The target is the TnpV protein from Eubacteriales, possibly a single domain of it: MELKDTIDLMTSEDYKDRFKAEYYQTKIRYDKLHKMLVKNEAGVLDFTPTVPISKLMEQKRYMGEYLRMLEIRAAIENIDL

The starting binder is an antibody Fv, with its heavy (H:) and light (L:) chains each numbered sequentially: VH: EVQLVESGGGLIQPGGSLRLSCVVSGFTIRDYNMSWIRQAPGKGLEWVSVIGRRGATYYADSVKGRFTISRDSSQNTLYLQMNSLRAEDTAVYYCARTKGVLDAWGQGTLVTVSS VL: DIQMTQSPSPLSASVGDRVTITCQASQDVGFFVNWYQQKPGKAPKLLIHDASSLQAGVPSRFSGSGSGTDFTFTISSLQPEDIATYYCQQDYGVTYTFGGGTKVEIK

Co-folded model of the target and the binder:
Amino acid sequence: MELKDTIDLMTSEDYKDRFKAEYYQTKIRYDKLHKMLVKNEAGVLDFTPTVPISKLMEQKRYMGEYLRMLEIRAAIENIDL
Amino acid sequence: EVQLVESGGGLIQPGGSLRLSCVVSGFTIRDYNMSWIRQAPGKGLEWVSVIGRRGATYYADSVKGRFTISRDSSQNTLYLQMNSLRAEDTAVYYCARTKGVLDAWGQGTLVTVSS
Amino acid sequence: DIQMTQSPSPLSASVGDRVTITCQASQDVGFFVNWYQQKPGKAPKLLIHDASSLQAGVPSRFSGSGSGTDFTFTISSLQPEDIATYYCQQDYGVTYTFGGGTKVEIK
């Protein structure tokens, strides 16, 4: 799933679809950030980040905590992710 | 124009050694991760090795300890030193550039390991 | 190493058929699977990256989907020029692992 695949969900009249859009957009970005950080640590990242790695690791942690809360909310509201 | 040209393949006896070269043009080799991929006759693709922009190296289990990937940035050339060659190393060897994915490939060079 | 198991191999189909190839990873690889086409005597060509993103200039009849361990590559209407071997490849870790390939033939 790519970010462009979430556009219809994001603009839906159904709040459950808008919730899914938020979750998937965040998860797609989180997974890409995770992969980038792993490749950087292994020495096989194919570009040089301009933002310090420590800040990108903090960003990943905050995104992970946010995703966990969205998963909890989805379970409470019976939204299938 | 991006080009990758492999050379150094040939016929060698089991236990022998060969060094493959891949001369690149259209980009600076130091700026990319570079990989070797091989394909045995009539078989599928097998990734062999990668060297990262900063010099980190990784190998497939099947070649670890026998093969060494390296590069010479001044010559814009990637190398694969292959030692203790076995019959199962017989393959066409491709070099490839990575830009997120393996986006540019050479034509390959044939290595045949046979008594 | 992460193993990629690809099926079917080989595959025969008629012009105009929908062709589906599957690939299974030995562990969760997110959406980080790429698909390559290789014609006889040629180097492989990247068609799809990150499970579903088409490379520029790749016809829209090619598509991909999946995440986690299960991935699918589809040709919606097989053309004569699509005779080739297709490979999946994971790009999750620090190594690259290819599936065994699927040779697509016209019957």

All structures and changes in binding described here are predictions, not measurements.

## Round 1: H:R54Y

The mutation H:R54Y is predicted to destabilize binding. It trades a flexible, positively charged side chain in CDR-H2 for a neutral aromatic ring. Neither the starting design nor the variant settles into a reliable position on the target, so no contact can explain the difference. The starting design remains the template, the best design so far.

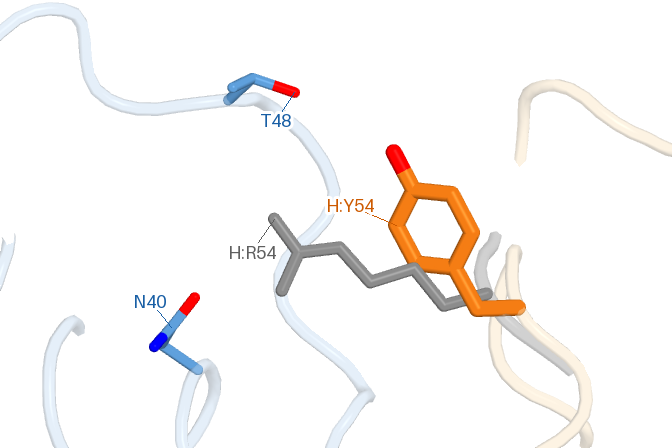
H:R54Y near target N40 and T48, with the old side chain in gray, the new one in orange and target residues in blue. The close-ups each come from a single predicted structure, whose polar contacts are dashed; the discussion ignores those that don't recur across predictions.

## Round 2: H:Y58F/L:Y96H

The modelled interaction with the target suffers in the H:Y58F/L:Y96H variant. Position H:58 in CDR-H2 keeps its ring but loses its hydroxyl, while L:96 in CDR-L3 takes a smaller, more polar ring. The placement stays uncertain, and this pair alone cannot tell us which change is costly. Neither is kept.

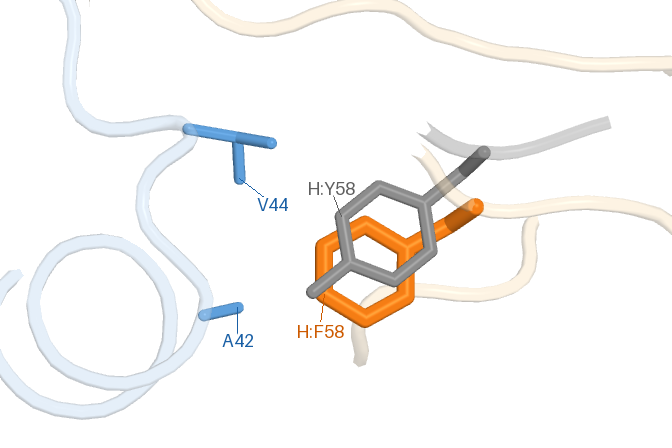
H:Y58F with target A42 and V44.

## Round 3: H:G52S/H:G100Y

In the binder, H:G52S/H:G100Y weakens predicted binding. Both mutations put a side chain where there was none, in CDR-H2 and CDR-H3 respectively. Glycine allows close approach and backbone angles that other residues resist, but without a trustworthy pose we cannot say whether either property matters here. The template keeps both glycines.

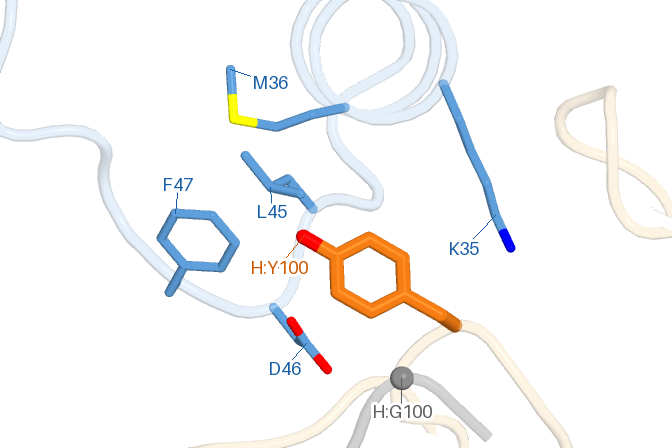
H:G100Y with target K35, M36, L45, D46 and F47.

## Round 4: H:G52D/L:S52D

Applied to the template, H:G52D/L:S52D is expected to disfavor binding. It adds a negative charge to CDR-H2 and another to CDR-L2. A carboxylate is costly to bury without a partner, though the model is too uncertain to show whether that happens. The pair is dropped.

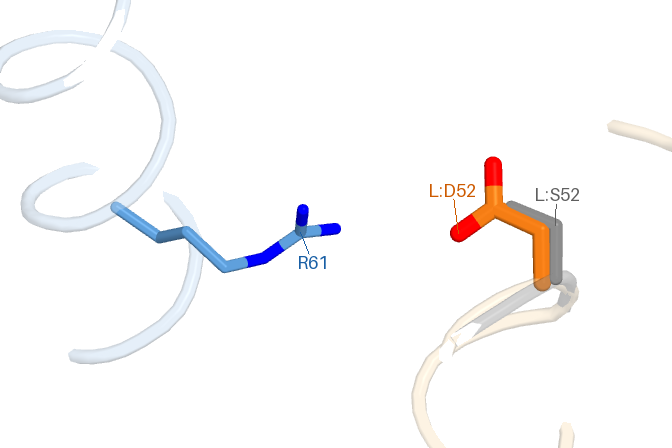
L:S52D and target R61, with the old binder superimposed on the new pose.

## Round 5: H:G100Y

For H:G100Y alone, the computed verdict is destabilizing. This separates one half of round 3: the tyrosine is unfavorable even with H:G52 intact. The contacts remain unresolved, but a reasonable inference is that this part of CDR-H3 needs either the small size or the flexibility of glycine, which stays.

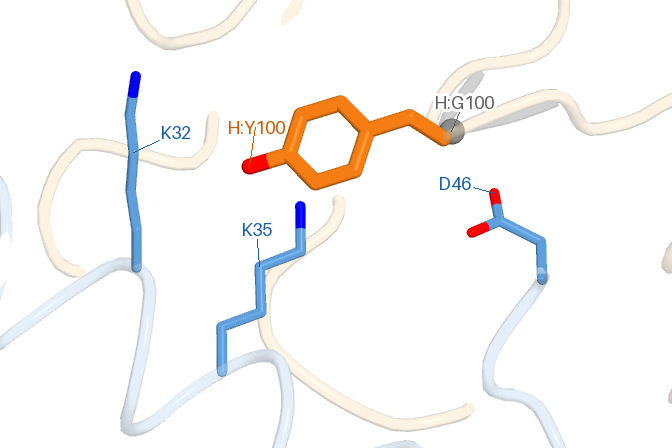
H:G100Y with target K32, K35 and D46.

## Round 6: H:N33W/L:D91W

The predicted interaction suffers with H:N33W/L:D91W. Two short polar side chains, in CDR-H1 and CDR-L3, give way to bulky tryptophans, and a negative charge disappears. Large rings can bury much surface, but only where there is room. No dependable pose emerges to locate the problem, and the template is unchanged.

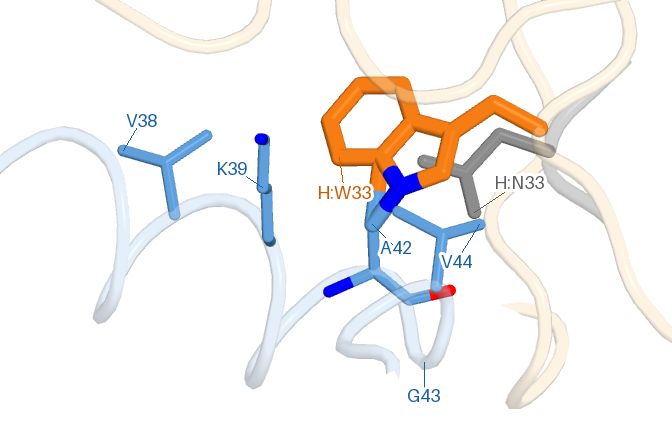
H:N33W with target V38, K39, A42, G43 and V44, the old binder overlaid on the new pose.

## Round 7: L:Y96N

L:Y96N leaves predicted binding about as it is. A small amide replaces the CDR-L3 ring at no clear cost, suggesting that the ring contributes little in this still poorly placed binder. With nothing gained, the template retains tyrosine.

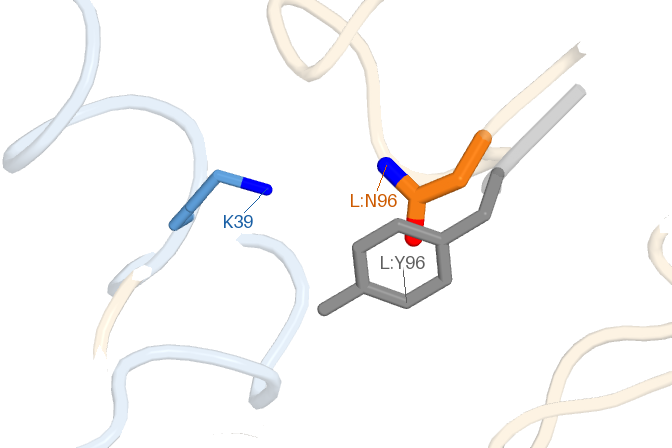
L:Y96N beside target K39.

## Round 8: H:Y58F

On its own, H:Y58F disfavors binding in the prediction. Removing just the hydroxyl is therefore costly, without the light-chain change that accompanied it in round 2. This suggests that a polar group is useful at H:58, although the uncertain structures identify no partner for it. The mutation is discarded.

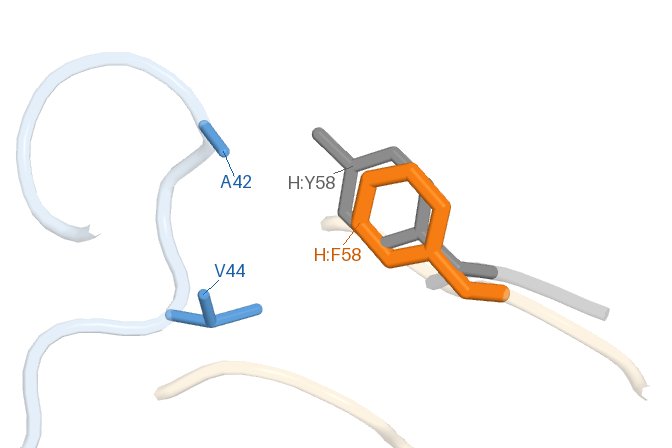
The single mutation H:Y58F with target A42 and V44.

## Round 9: H:G52E/L:Y96W

The H:G52E/L:Y96W variant is predicted to bind less well. It introduces a long acidic side chain into CDR-H2 and enlarges the ring in CDR-L3. The binder again lacks a well-defined position, so we cannot separate charge from bulk, or one site from the other. Neither mutation goes forward.

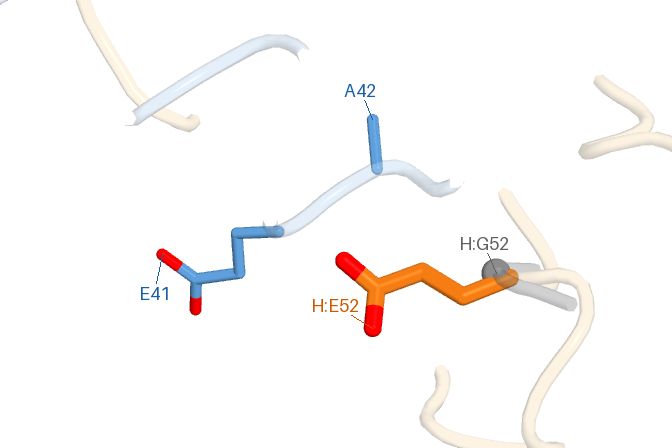
H:G52E with target E41 and A42, the old binder superimposed on the new pose.

## Round 10: H:G100M

With H:G100M, the computed interaction suffers. Methionine is slimmer and more adaptable than tyrosine, yet it too fares worse than glycine. There are no reliable contacts to inspect, but the two results together suggest that the difficulty goes beyond an aromatic ring. H:G100 stays.

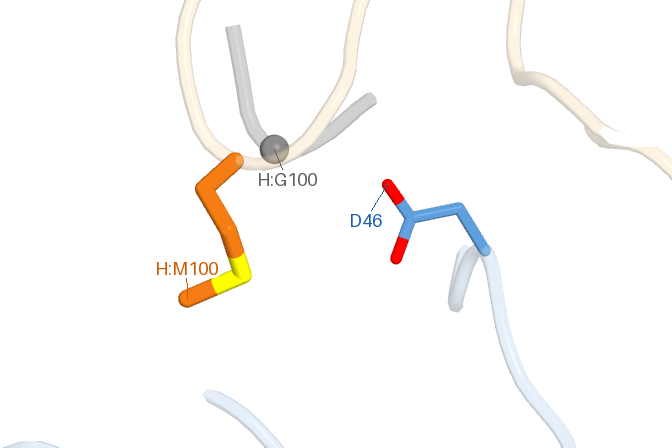
H:G100M beside target D46.

## Round 11: H:G52V

H:G52V weakens modelled binding and is set aside. The earlier changes at this CDR-H2 position came in pairs, whereas this one stands alone. Valine branches right next to the backbone, so crowding or a strained loop is a plausible cause, though the pose is too doubtful to confirm either.

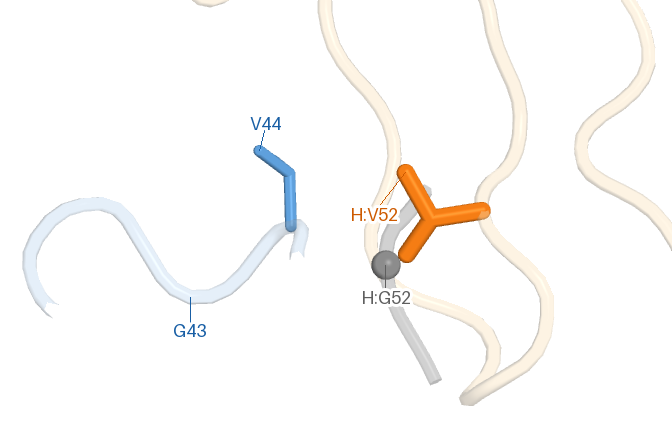
H:G52V with target G43 and V44.

## Round 12: H:G52P/L:D91T

Applied to the template, H:G52P/L:D91T is predicted to disfavor binding. Proline restricts the CDR-H2 backbone and removes its amide hydrogen, while threonine takes a negative charge out of CDR-L3. Either could matter, and the unsettled placement does not distinguish them. Both original residues remain.

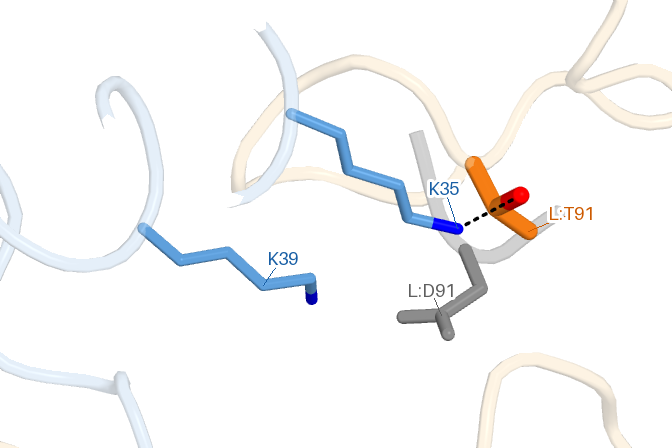
L:D91T with target K35 and K39.

## Round 13: H:R53A/L:F32Q

The predicted verdict on H:R53A/L:F32Q is destabilizing. CDR-H2 loses a long hydrogen-bond donor, and CDR-L1 exchanges an aromatic face for a polar amide. Both changes could remove packing surface, but neither structure is certain enough to show it. The starting design is still the template.

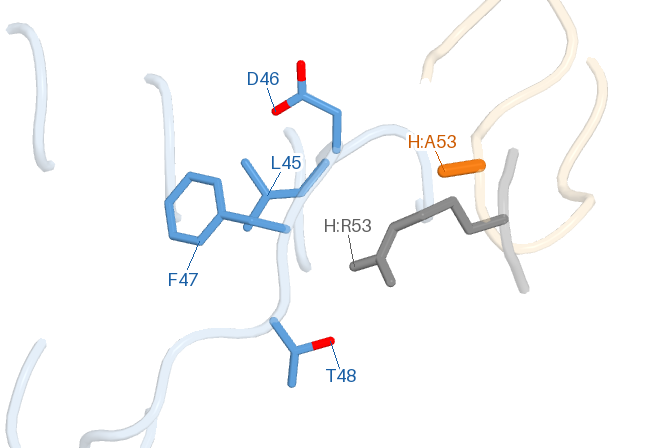
H:R53A with target L45, D46, F47 and T48.

## Round 14: H:Y58H

The modelled interaction benefits from H:Y58H, and this variant becomes the template. With tyrosine, the binder had no reliable pose. With histidine it has one, in which H:H58 forms a hydrogen bond to the backbone of target A42, at the end of a helix.

Compare round 8. Phenylalanine offers no side-chain hydrogen bond, and tyrosine holds its polar group farther out. We can infer that histidine presents a donor at a more suitable distance from the target backbone.

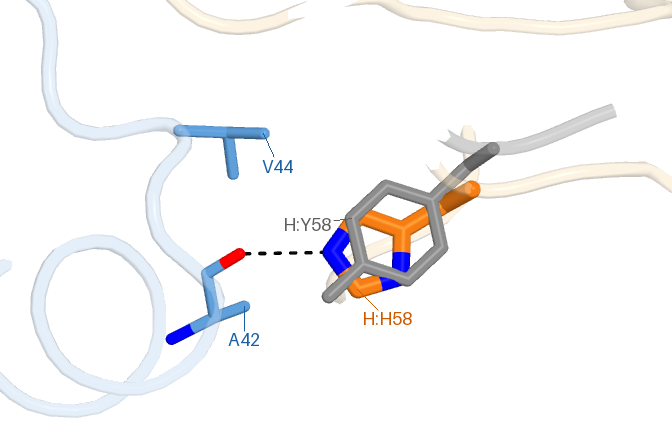
H:Y58H with target A42 and V44.

## Round 15: L:S53K

L:S53K strengthens predicted binding and is carried forward. In CDR-L2, the serine made a hydrogen bond to target E2. The lysine packs against that residue instead, and also brings its positive charge close to target K32.

Added packing and general attraction to the glutamate may outweigh the lost bond and the repulsion. No salt bridge appears, however, so the contacts only partly explain the gain.

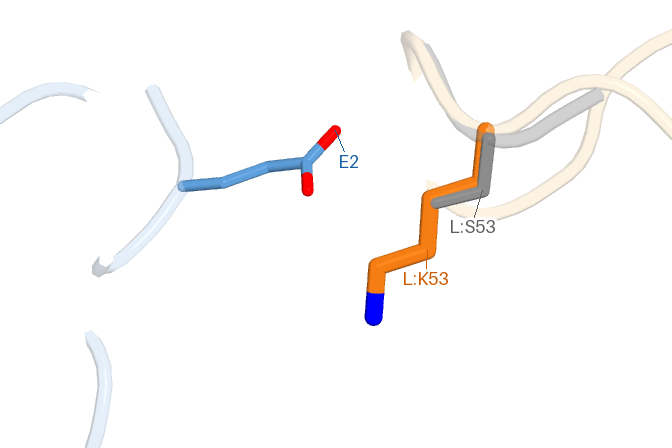
L:S53K beside target E2.

## Round 16: H:V101A/L:G30A

Applied to the template, H:V101A/L:G30A favors computed binding, and both mutations are kept. In CDR-L1, L:G30 only grazed target D31, whereas the alanine packs against it. In CDR-H3, neither valine nor alanine at H:101 makes a persistent contact with the target. Elsewhere, L:D28 loses its salt bridge to target K27.

The new methyl group may fill a small gap against the helix, but H:V101A could act indirectly through loop shape. Neither is tested alone, so the gain belongs to the pair.

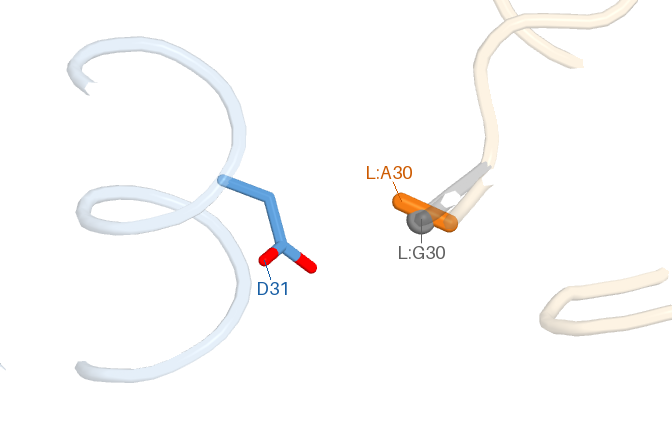
L:G30A beside target D31.

## Round 17: H:G52I/L:Y96L

The H:G52I/L:Y96L variant is predicted to be strongly destabilizing for binding. In the template, H:G52 lightly brushes target G43 and V44, and L:Y96 makes marginal contact with target K39. After the mutations, the binder no longer has a reliable pose, and the pair is rejected.

A glycine with few contacts may still matter by leaving room for the target loop. That inference fits every replacement tried at H:52, although only valine was tested alone and L:Y96L may share the blame here.

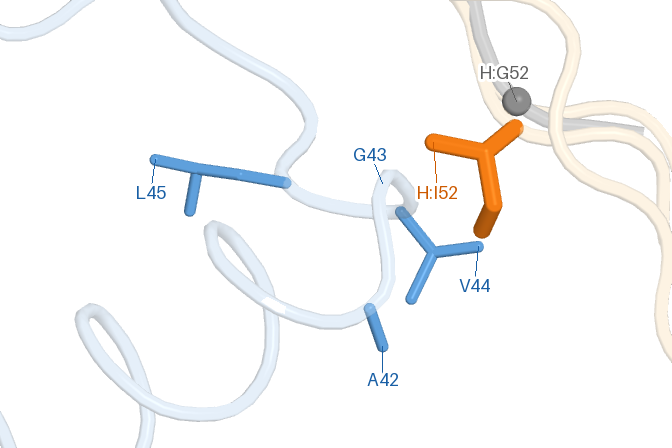
H:G52I with target A42, G43, V44 and L45, the variant overlaid on the earlier design's pose.

## Round 18: L:D50E/L:G93A

The predicted interaction benefits from L:D50E/L:G93A, which joins the template. In CDR-L2, L:D50 made only glancing contact with target K35, while the longer glutamate forms a salt bridge with target K32. In CDR-L3, position L:93 keeps its backbone hydrogen bond to target K39. Nearby, L:D91 loses its salt bridge to target K39, and its backbone hydrogen bond moves from target K35 to K39.

The glutamate's extra reach may help, perhaps also offsetting the repulsion between L:K53 and target K32, and alanine may stiffen CDR-L3. Their separate contributions are unknown.

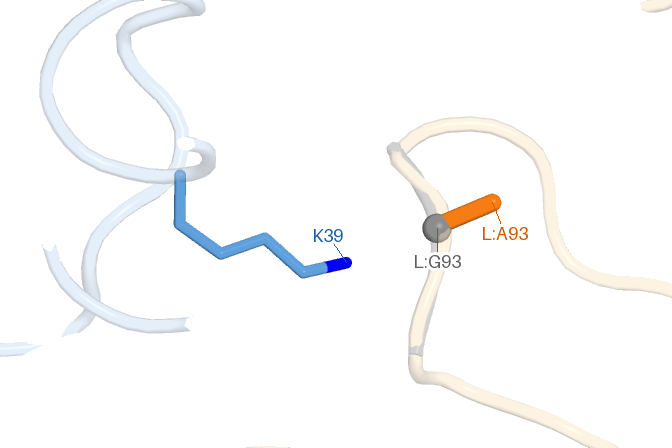
L:G93A beside target K39.

## What the predictions favor

The best design carries H:Y58H/H:V101A/L:G30A/L:D50E/L:S53K/L:G93A. It is predicted to bind far better than the start, with moderate confidence in the modelled interface.

Its sequence is: VH: EVQLVESGGGLIQPGGSLRLSCVVSGFTIRDYNMSWIRQAPGKGLEWVSVIGRRGATHYADSVKGRFTISRDSSQNTLYLQMNSLRAEDTAVYYCARTKGALDAWGQGTLVTVSS VL: DIQMTQSPSPLSASVGDRVTITCQASQDVAFFVNWYQQKPGKAPKLLIHEASKLQAGVPSRFSGSGSGTDFTFTISSLQPEDIATYYCQQDYAVTYTFGGGTKVEIK

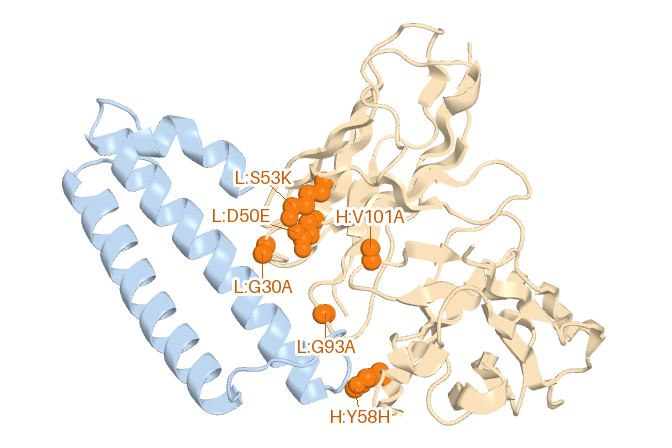
The final complex, with the target in pale blue, the binder in pale orange and side chains that differ from the start as orange spheres.

Along the target helix, the predictions favor packing surfaces combined with acids that reach the lysines. L:F31 lies against target I28 and K32, L:F32 against D31, K32 and K35, and L:Y92 against H34. Small nonpolar side chains complete the fit, with L:A30 on target D31 and L:V94 on A42. L:E50 pairs with target K32 and L:D91 with K35, while the backbones of L:D91 and L:A93 hydrogen-bond to K39. At the target's N-terminus, E2 takes a hydrogen bond from L:S52 and packing from L:K53.

At the helix end and the following loop, they favor hydrogen bonds to the target backbone: H:H58 to A42, H:N33 to V44 and H:R53 to F47. H:R53 also packs on target D46 and F47 and bonds to T48. H:A56 and H:V50 supply compact packing on target G43 and V44 respectively, and the backbone of H:G100 bonds to D46. Many of these positions were never varied alone, so their roles rest mainly on the model.

The clearest changes to avoid are added bulk at H:52 or H:100, phenylalanine at H:58 and tyrosine at H:54. Overall, the predictions favor a binder that meets the helix with aromatic rings and well-placed acids, and approaches the loop closely with glycines and hydrogen-bond donors.